# Designing a minibinder against a Streptomyces SMI1/KNR4 family protein

The target is an SMI1/KNR4 family protein from Streptomyces: MHLAPTFDDLRELLGEPRFLWTDPRPWTELETELGIRFPADYRRFADAYGAILINNQLTIFHPATVWYNLGQEIREEPELWEDIDEDRPPCTFGTGPGEVFPWAHSASSEKAYFKVPRDETDAWAVAVIERDEFVYTEYAMTFNAWMFAYLGDEDEDLAISAREFAPDGPFFSELPQPG

Starting binder: MDIFNWNLGMRLRKLEEILERIEKYLEDAEKNPEADEEELEKLIKKFEENLEEFEEKVKEFEEFLEDFEKSQEKQ

This is the structural model for those sequences.
């Protein structure tokens, strides 16, 4: 029997969190604005670690921070794709059913998205788009599963590889914020 | 270096693609007197709008870099 990765499994790989955000209002305000509920496992991770840089590679957003603010990144995404006519990835950017919105980007030119369930029989998924050729890869994984695979650097099919960035295992730093 | 924002890279690509369309239009117009001048005006306007957006985002990124530099001074 195999159990899905937990927050504690991620913490064991990545190290002790320091941000430890407790105020639910940034999440509830954004969820109301967008008409969705964020995956609970992502929210728990983001509140523990904040807007962070993992392995000098993967930047993860948080809804309460000034820099790398989740809401701002989600709102900006459709603007980024405006006026792009060639080789568009096979997805729609937004927060409606089946649409994708960003939660992280990488120094290796990838951006990670959540895919909203199409209906009550569907599950959240993770998608990754590479900026240079717009290669779209979709993973039938929860946030914890995807993050565990990334941090463990054992899944050769993962579009974002930590191997060159963290040969001695994962590490992180909190991204600076004003004040 | 992960300081360069993914979004800025995308915005730069947008500017480059619009410039390529303008260059192609000018090449075609030189060979074909029926070229649509209204299309050129649309492309130039599109470029100017995207350039203003790019410049605004560069300023935001510069503000982040200032905060990043201050965080480095605390070690």
């Amino acid at each position: 029997m195999h159990l899905a990765p937990t927050f504690d499994d991620l913490r064991e790989l990545l190290g002790e969190p320091r941000f430890l955000w407790t105020d639910p209002r940034p999440w509830t305000e954004l969820e109301t604005e967008l008409g969705i509920r964020f995956p609970a496992d992502y929210r728990r991770f983001a509140d523990a670690y904040g807007a962070i840089l993992i392995n000098n590679q993967l930047t993860i957003f948080h809804p309460a921070t000034v820099w790398y603010n989740l809401g701002q990144e989600i709102r900006e995404e459709p603007e980024l794709w405006e006026d792009i006519d060639e080789d568009r990835p096979p997805c729609t950017f937004g927060t409606g059913p089946g649409e994708v919105f960003p939660w992280a980007h990488s120094a290796s030119s990838e951006k990670a998205y959540f895919k909203v369930p199409r209906d009550e029989t569907d599950a959240w998924a993770v998608a990754v788009i590479e900026r240079d050729e717009f290669v779209y890869t979709e993973y039938a994984m929860t946030f914890n599963a995807w993050m565990f695979a990334y941090l463990g650097d054992e899944d050769e099919d993962l579009a974002i590889s930590a191997r060159e960035f963290a040969p001695d295992g994962p590490f992180f730093s909190e991204l600076p914020q004003p004040g | 270096m992960d300081i360069f924002n993914w979004n800025l890279g995308m915005r730069l690509r947008k500017l480059e693609e619009i410039l390529e369309r303008i260059e192609k239009y000018l090449e075609d117009a030189e060979k074909n007197p029926e070229a649509d001048e209204e299309e050129l005006e649309k492309l130039i306007k599109k470029f100017e709008e995207n350039l203003e957006e790019f410049e605004e985002k560069v300023k935001e990124f510069e503000e982040f870099l200032e905060d990043f530099e201050k965080s480095q001074e605390k070690q």

All structures and binding outcomes here are computed predictions, with no measurements behind them.

## The first helix and its flanks

Round 1 mutates binder asparagine 7 to threonine and methionine 10 to alanine. This variant is predicted to bind far more weakly than the starting design. Asn7 hydrogen-bonds to target Glu73, Glu76 and Lys111, while Met10 nestles among target Leu80, Trp81, Ile84 and Phe134. The variant cannot be placed reliably, plausibly because a polar anchor and a hydrophobic one go together.

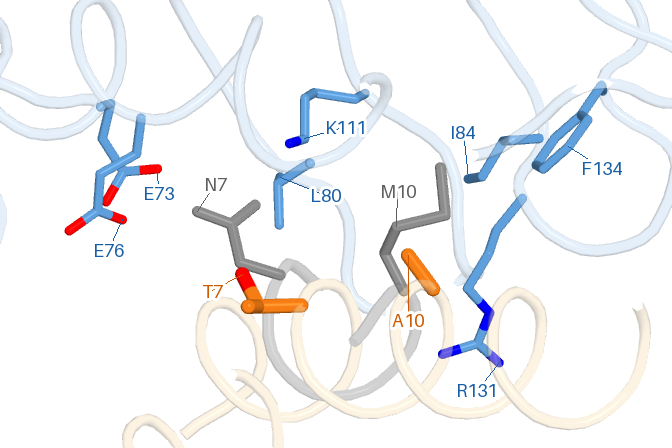
Asparagine 7 to threonine and methionine 10 to alanine near target Glu73, Leu80 and Phe134, with old side chains gray, new ones orange and target residues blue. Here and below, any dashes link polar atoms that lie close in one sampled model; only those that persist from model to model count as bonds in the text.

Round 2 changes asparagine 50 to histidine and serine 71 to glutamine in the second helix. Against the running best, the prediction is better. His50 keeps the hydrogen bond to target Asp83 and also touches target Glu82. Gln71 trades contact with target Pro176 for a hydrogen bond to the neighboring Gln177 backbone. Longer reach may help at either site, and both mutations carry forward.

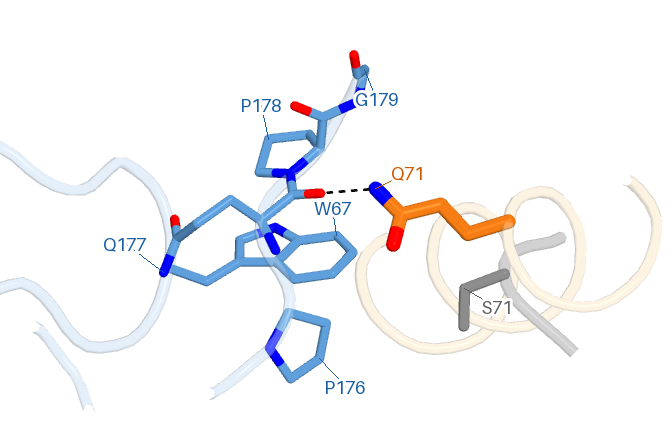
Serine 71 to glutamine near target Pro176 and Gln177, with the old binder overlaid on the new pose.

In round 3, with isoleucine 3 to threonine and lysine 14 to histidine in place, the binder is predicted to fall far short of the running best. Thr3 keeps its predecessor's contacts. Lys14 bonds to the target backbone at Glu79 and Glu82, whereas His14 bonds only at Leu80. A long, positive side chain probably suits this target helix end better.

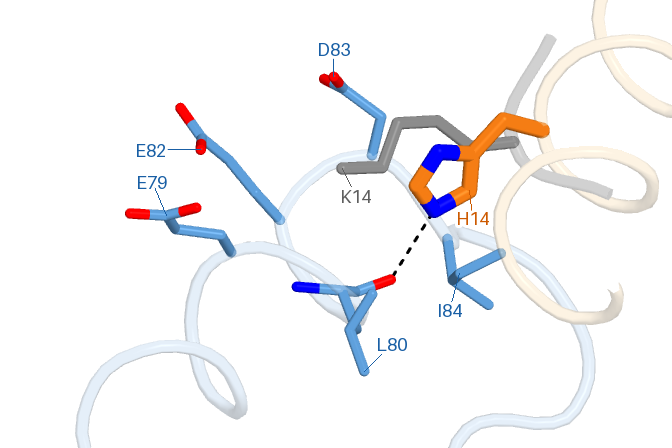
Lysine 14 to histidine near target Glu79, Leu80 and Glu82.

Round 4's variant, isoleucine 3 to serine with glutamate 17 to glutamine, is a weaker predicted binder than the running best. Ile3, in the binder's opening loop, rests against target Phe61, Glu73 and His105; Ser3 only hydrogen-bonds to that glutamate. Gln17 removes a repulsion with target Glu86 and bonds to its backbone, so lost loop packing seems the likelier cost.

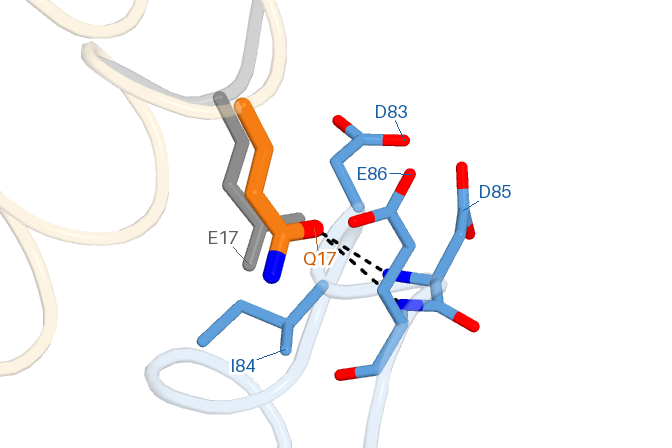
Glutamate 17 to glutamine near target Asp85 and Glu86.

## The opening loop and the target's acidic helix

Round 5 tries phenylalanine 4 to tyrosine and glycine 9 to alanine. Compared with the running best, the computed result is about equivalent, and neither is kept. Position 4 has no stable target contact either way, and Ala9's methyl group meets target Arg131 without evident benefit.

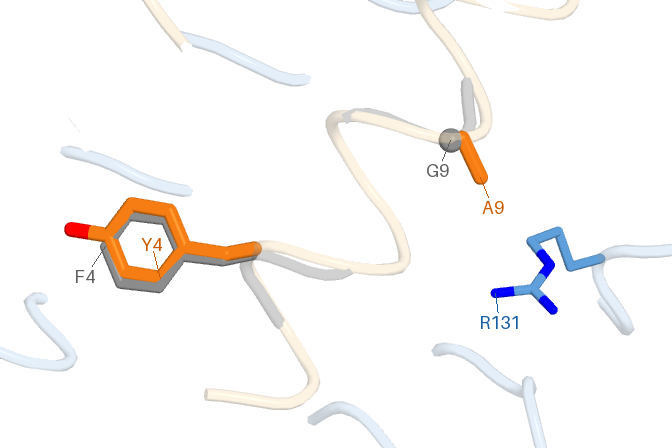
Phenylalanine 4 to tyrosine and glycine 9 to alanine, shown with target Arg131.

With isoleucine 3 to tyrosine and arginine 11 to phenylalanine, round 6 is expected to underperform the running best by a wide margin. Arg11 forms salt bridges with target Glu76 and Glu79; uncharged Phe11 only leans on target Leu80. Tyr3 leaves target Phe61 and Glu73 for target Tyr68, and binder Asn7 loses its hydrogen bonds.

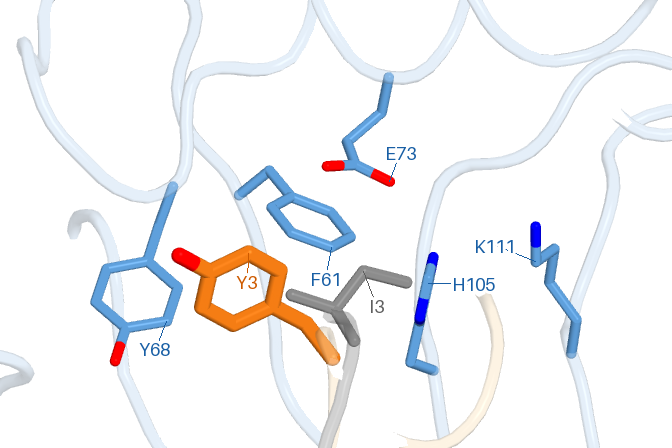
Isoleucine 3 to tyrosine near target Phe61, Tyr68 and His105.

Round 7 pairs isoleucine 3 to serine with asparagine 7 to histidine, giving a weaker modelled binder than the running best. Ser3 again gives up target Phe61. His7 still bonds to target Glu73 and Glu76 but not Lys111, suggesting that asparagine's compact amide better bridges these oppositely charged groups.

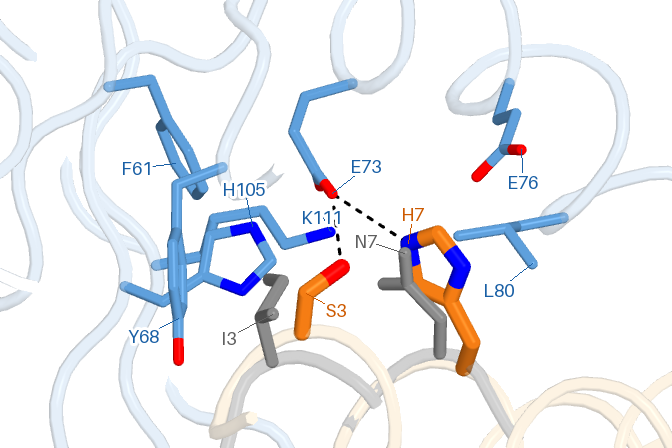
Isoleucine 3 to serine and asparagine 7 to histidine near target Phe61, Glu73 and Lys111.

Round 8 mutates arginine 11 to asparagine and phenylalanine 64 to tyrosine. Against the running best, the prediction is far worse. Tyr64 stays on target Trp67 and adds a hydrogen bond to target Tyr68. However, short, neutral Asn11 loses touch with the target, and binder Asn7's hydrogen bonds disappear, probably outweighing that gain.

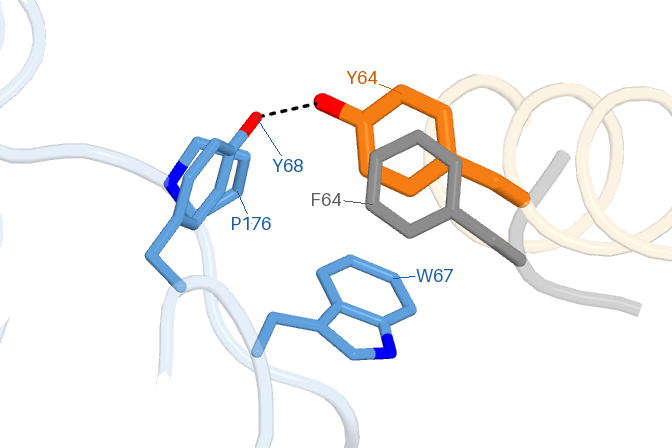
Phenylalanine 64 to tyrosine near target Trp67 and Tyr68.

With glutamate 20 to lysine and lysine 57 to glutamate, round 9 is predicted to trail the running best. Lys20 turns repulsion from target Glu86 into a salt bridge, but Glu57 forfeits the bridge to target Glu76. The latter pairing may matter more, since binder Asn7 and Arg11 engage that same glutamate.

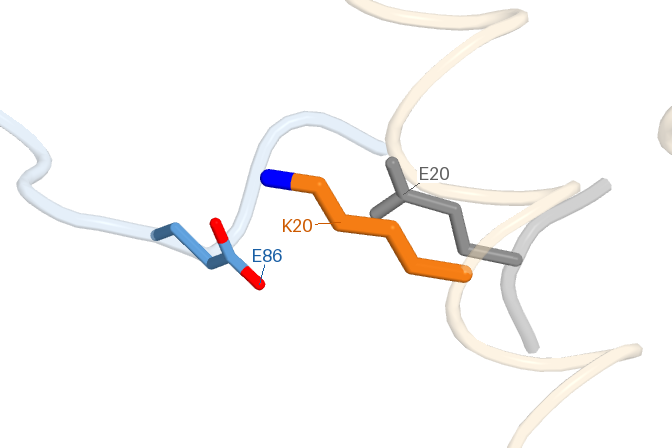
Glutamate 20 to lysine beside target Glu86.

Round 10's variant, tryptophan 6 to histidine with asparagine 7 to phenylalanine, is predicted to bind far more weakly than the running best. Trp6 spreads across target His105, Ser109, Glu110, Lys111 and Arg131. No trustworthy pose emerges for the variant, but presumably histidine covers less surface and phenylalanine cannot replace Asn7's hydrogen bonds.

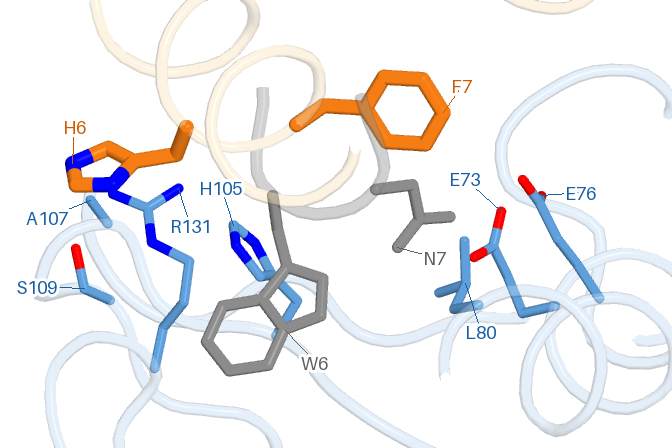
Tryptophan 6 to histidine and asparagine 7 to phenylalanine near target Glu73 and His105, with the variant overlaid on the earlier pose.

## The target's loops and tail

Round 11 changes phenylalanine 64 to glutamine and phenylalanine 68 to tyrosine. The computed result is about level with the running best, which stays. Gln64 still lies against target Trp67, so a ring seems dispensable there. Binder Tyr68 keeps target Pro176 but lets go of target Trp67.

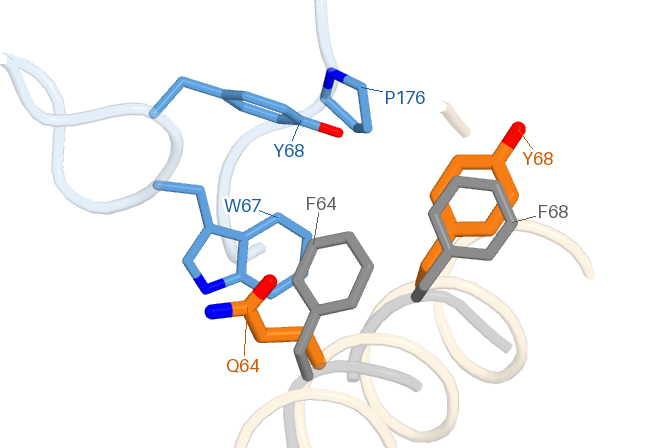
Phenylalanine 64 to glutamine and phenylalanine 68 to tyrosine near target Trp67 and Pro176.

With arginine 13 to methionine and arginine 21 to histidine, round 12 is predicted to roughly match the running best, and is not adopted. Met13 replaces a hydrogen bond to the target Asp132 backbone with packing against target Arg131 and Asp132. His21 swaps polar links to target Asp83 and Asp85 for one to target Glu86. These trades may cancel.

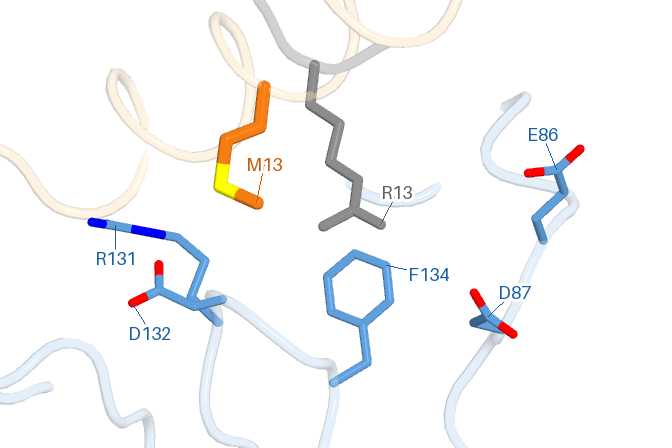
Arginine 13 to methionine near target Arg131, Asp132 and Phe134.

Round 13, lysine 57 to leucine with aspartate 67 to tyrosine, yields a weaker predicted binder than the running best. Binder Tyr67 gains contacts with Pro178 and Gly179 in the target's tail. Leu57 cannot form the salt bridge to target Glu76, and binder Asn7 loses hydrogen bonds, echoing round 9.

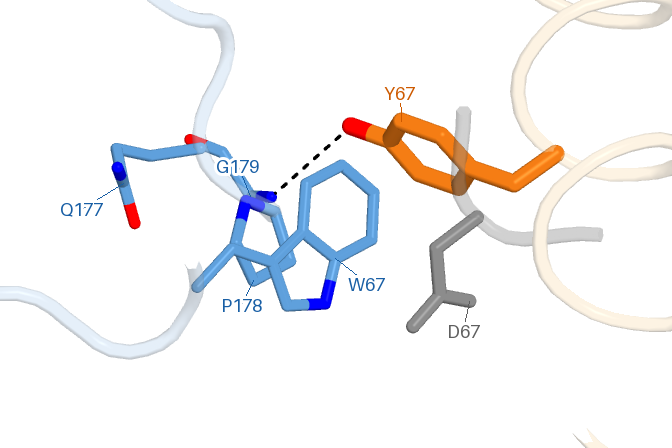
Aspartate 67 to tyrosine near target Trp67, Pro178 and Gly179.

Round 14 tries aspartate 2 to glutamate and arginine 11 to lysine. Relative to the running best, the prediction is far worse. Glu2 hydrogen-bonds to target Thr59 in place of Asp2's backbone bond to target His105. Lys11 merely grazes target Leu80 and makes neither of arginine's salt bridges. Charge alone seems insufficient; arginine's reach and broad guanidinium group probably matter.

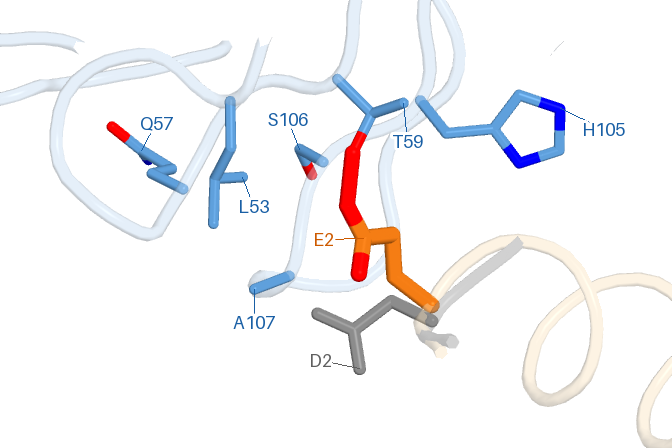
Aspartate 2 to glutamate near target Thr59, His105 and Ala107.

## The target's acidic loop

With arginine 21 to lysine and lysine 46 to glutamate, round 15 is expected to underperform the running best. Lys21 keeps the salt bridge to target Asp85 but drops the bond to the target Asp83 backbone. Glu46 loses its salt bridge to that same aspartate, so both mutations may loosen this loop.

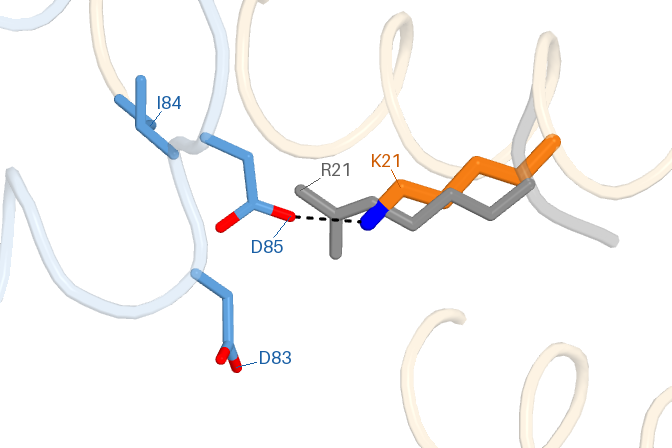
Arginine 21 to lysine near target Asp83 and Asp85.

Round 16's variant, glutamate 17 to tyrosine with phenylalanine 68 to tyrosine, is a stronger predicted binder than the running best, and both mutations carry forward. Glu17 sat near the like charge of target Glu86. Neutral Tyr17 lies against target Ile84 and Phe134 and hydrogen-bonds to the target backbone at Asp85 and Glu86. Binder Tyr68 keeps its predecessor's partners, making Tyr17 the likelier contributor, though it is never tested alone.

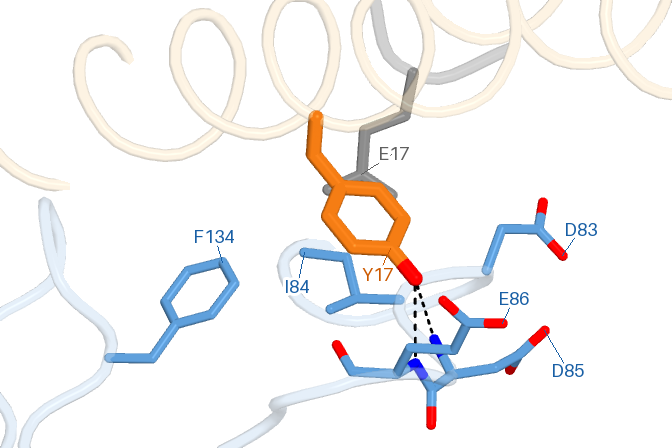
Glutamate 17 to tyrosine near target Ile84, Glu86 and Phe134.

Round 17 mutates phenylalanine 4 to tryptophan and tyrosine 17 to alanine. Against the new running best, the computed result is worse. Phe4 now touches target Leu53 and Ala107, which Trp4 fails to hold. Ala17 only brushes target Asp83, giving up tyrosine's packing and hydrogen bonds. Either loss could contribute.

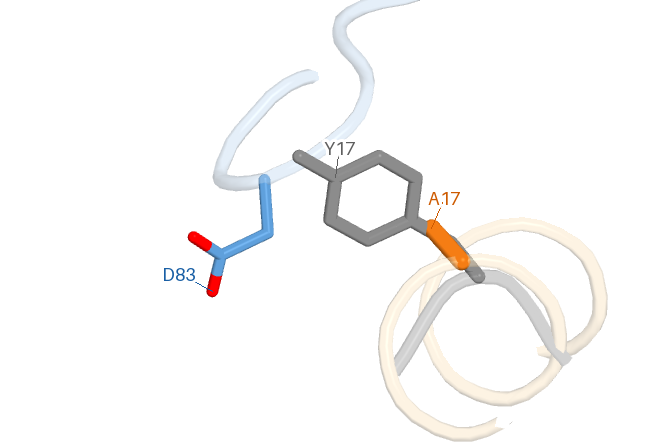
Tyrosine 17 to alanine near target Asp83, with the old binder overlaid on the new pose.

With arginine 13 to alanine and lysine 14 to asparagine, round 18 is predicted to fall far below the running best. Ala13 abandons target Asp132 and Phe134. Asn14 bonds to the target backbone at Leu80 and Asp83 but misses Glu79 and Glu82. Since round 12 tolerates methionine at 13, losing bulk there or losing Lys14 is a likelier cause than losing arginine's charge.

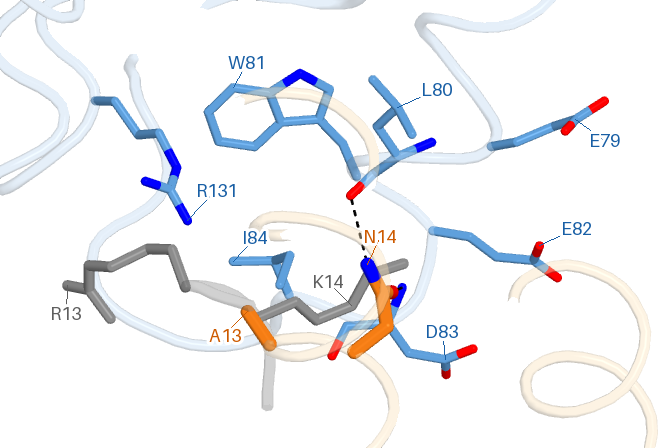
Arginine 13 to alanine and lysine 14 to asparagine near target Glu79, Glu82 and Ile84.

## What this target wants

The overall best comes from round 16, carries Tyr17, His50, Tyr68 and Gln71, and is predicted to bind far better than the start, with a confidently modelled interface.

Final binder: MDIFNWNLGMRLRKLEYILERIEKYLEDAEKNPEADEEELEKLIKKFEEHLEEFEEKVKEFEEFLEDYEKQQEKQ

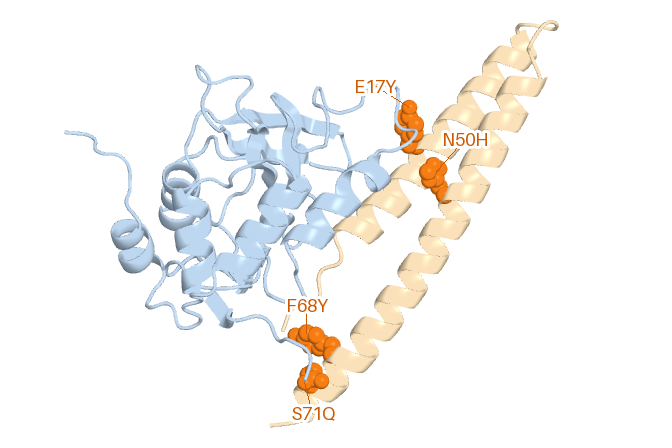
The final complex, with the target pale blue, the binder pale orange and side chains that differ from the start as orange spheres.

The predictions favor an interface carried by the binder's first helix: a large aromatic at 6, a small amide at 7, a hydrophobic side chain at 10, arginine at 11, lysine at 14 and tyrosine at 17. They also favor isoleucine at 3, lysines at 46 and 57 facing target Asp83 and Glu76, and histidine at 50 together with glutamine at 71. Because the mutations come in pairs, these individual assignments are inferences.

Binder positions 9, 64 and 68 look more forgiving. The predictions argue against shrinking the first helix's anchors, removing positive charges opposite the target's acidic helix, or trading those central interactions for extra contacts at the edge.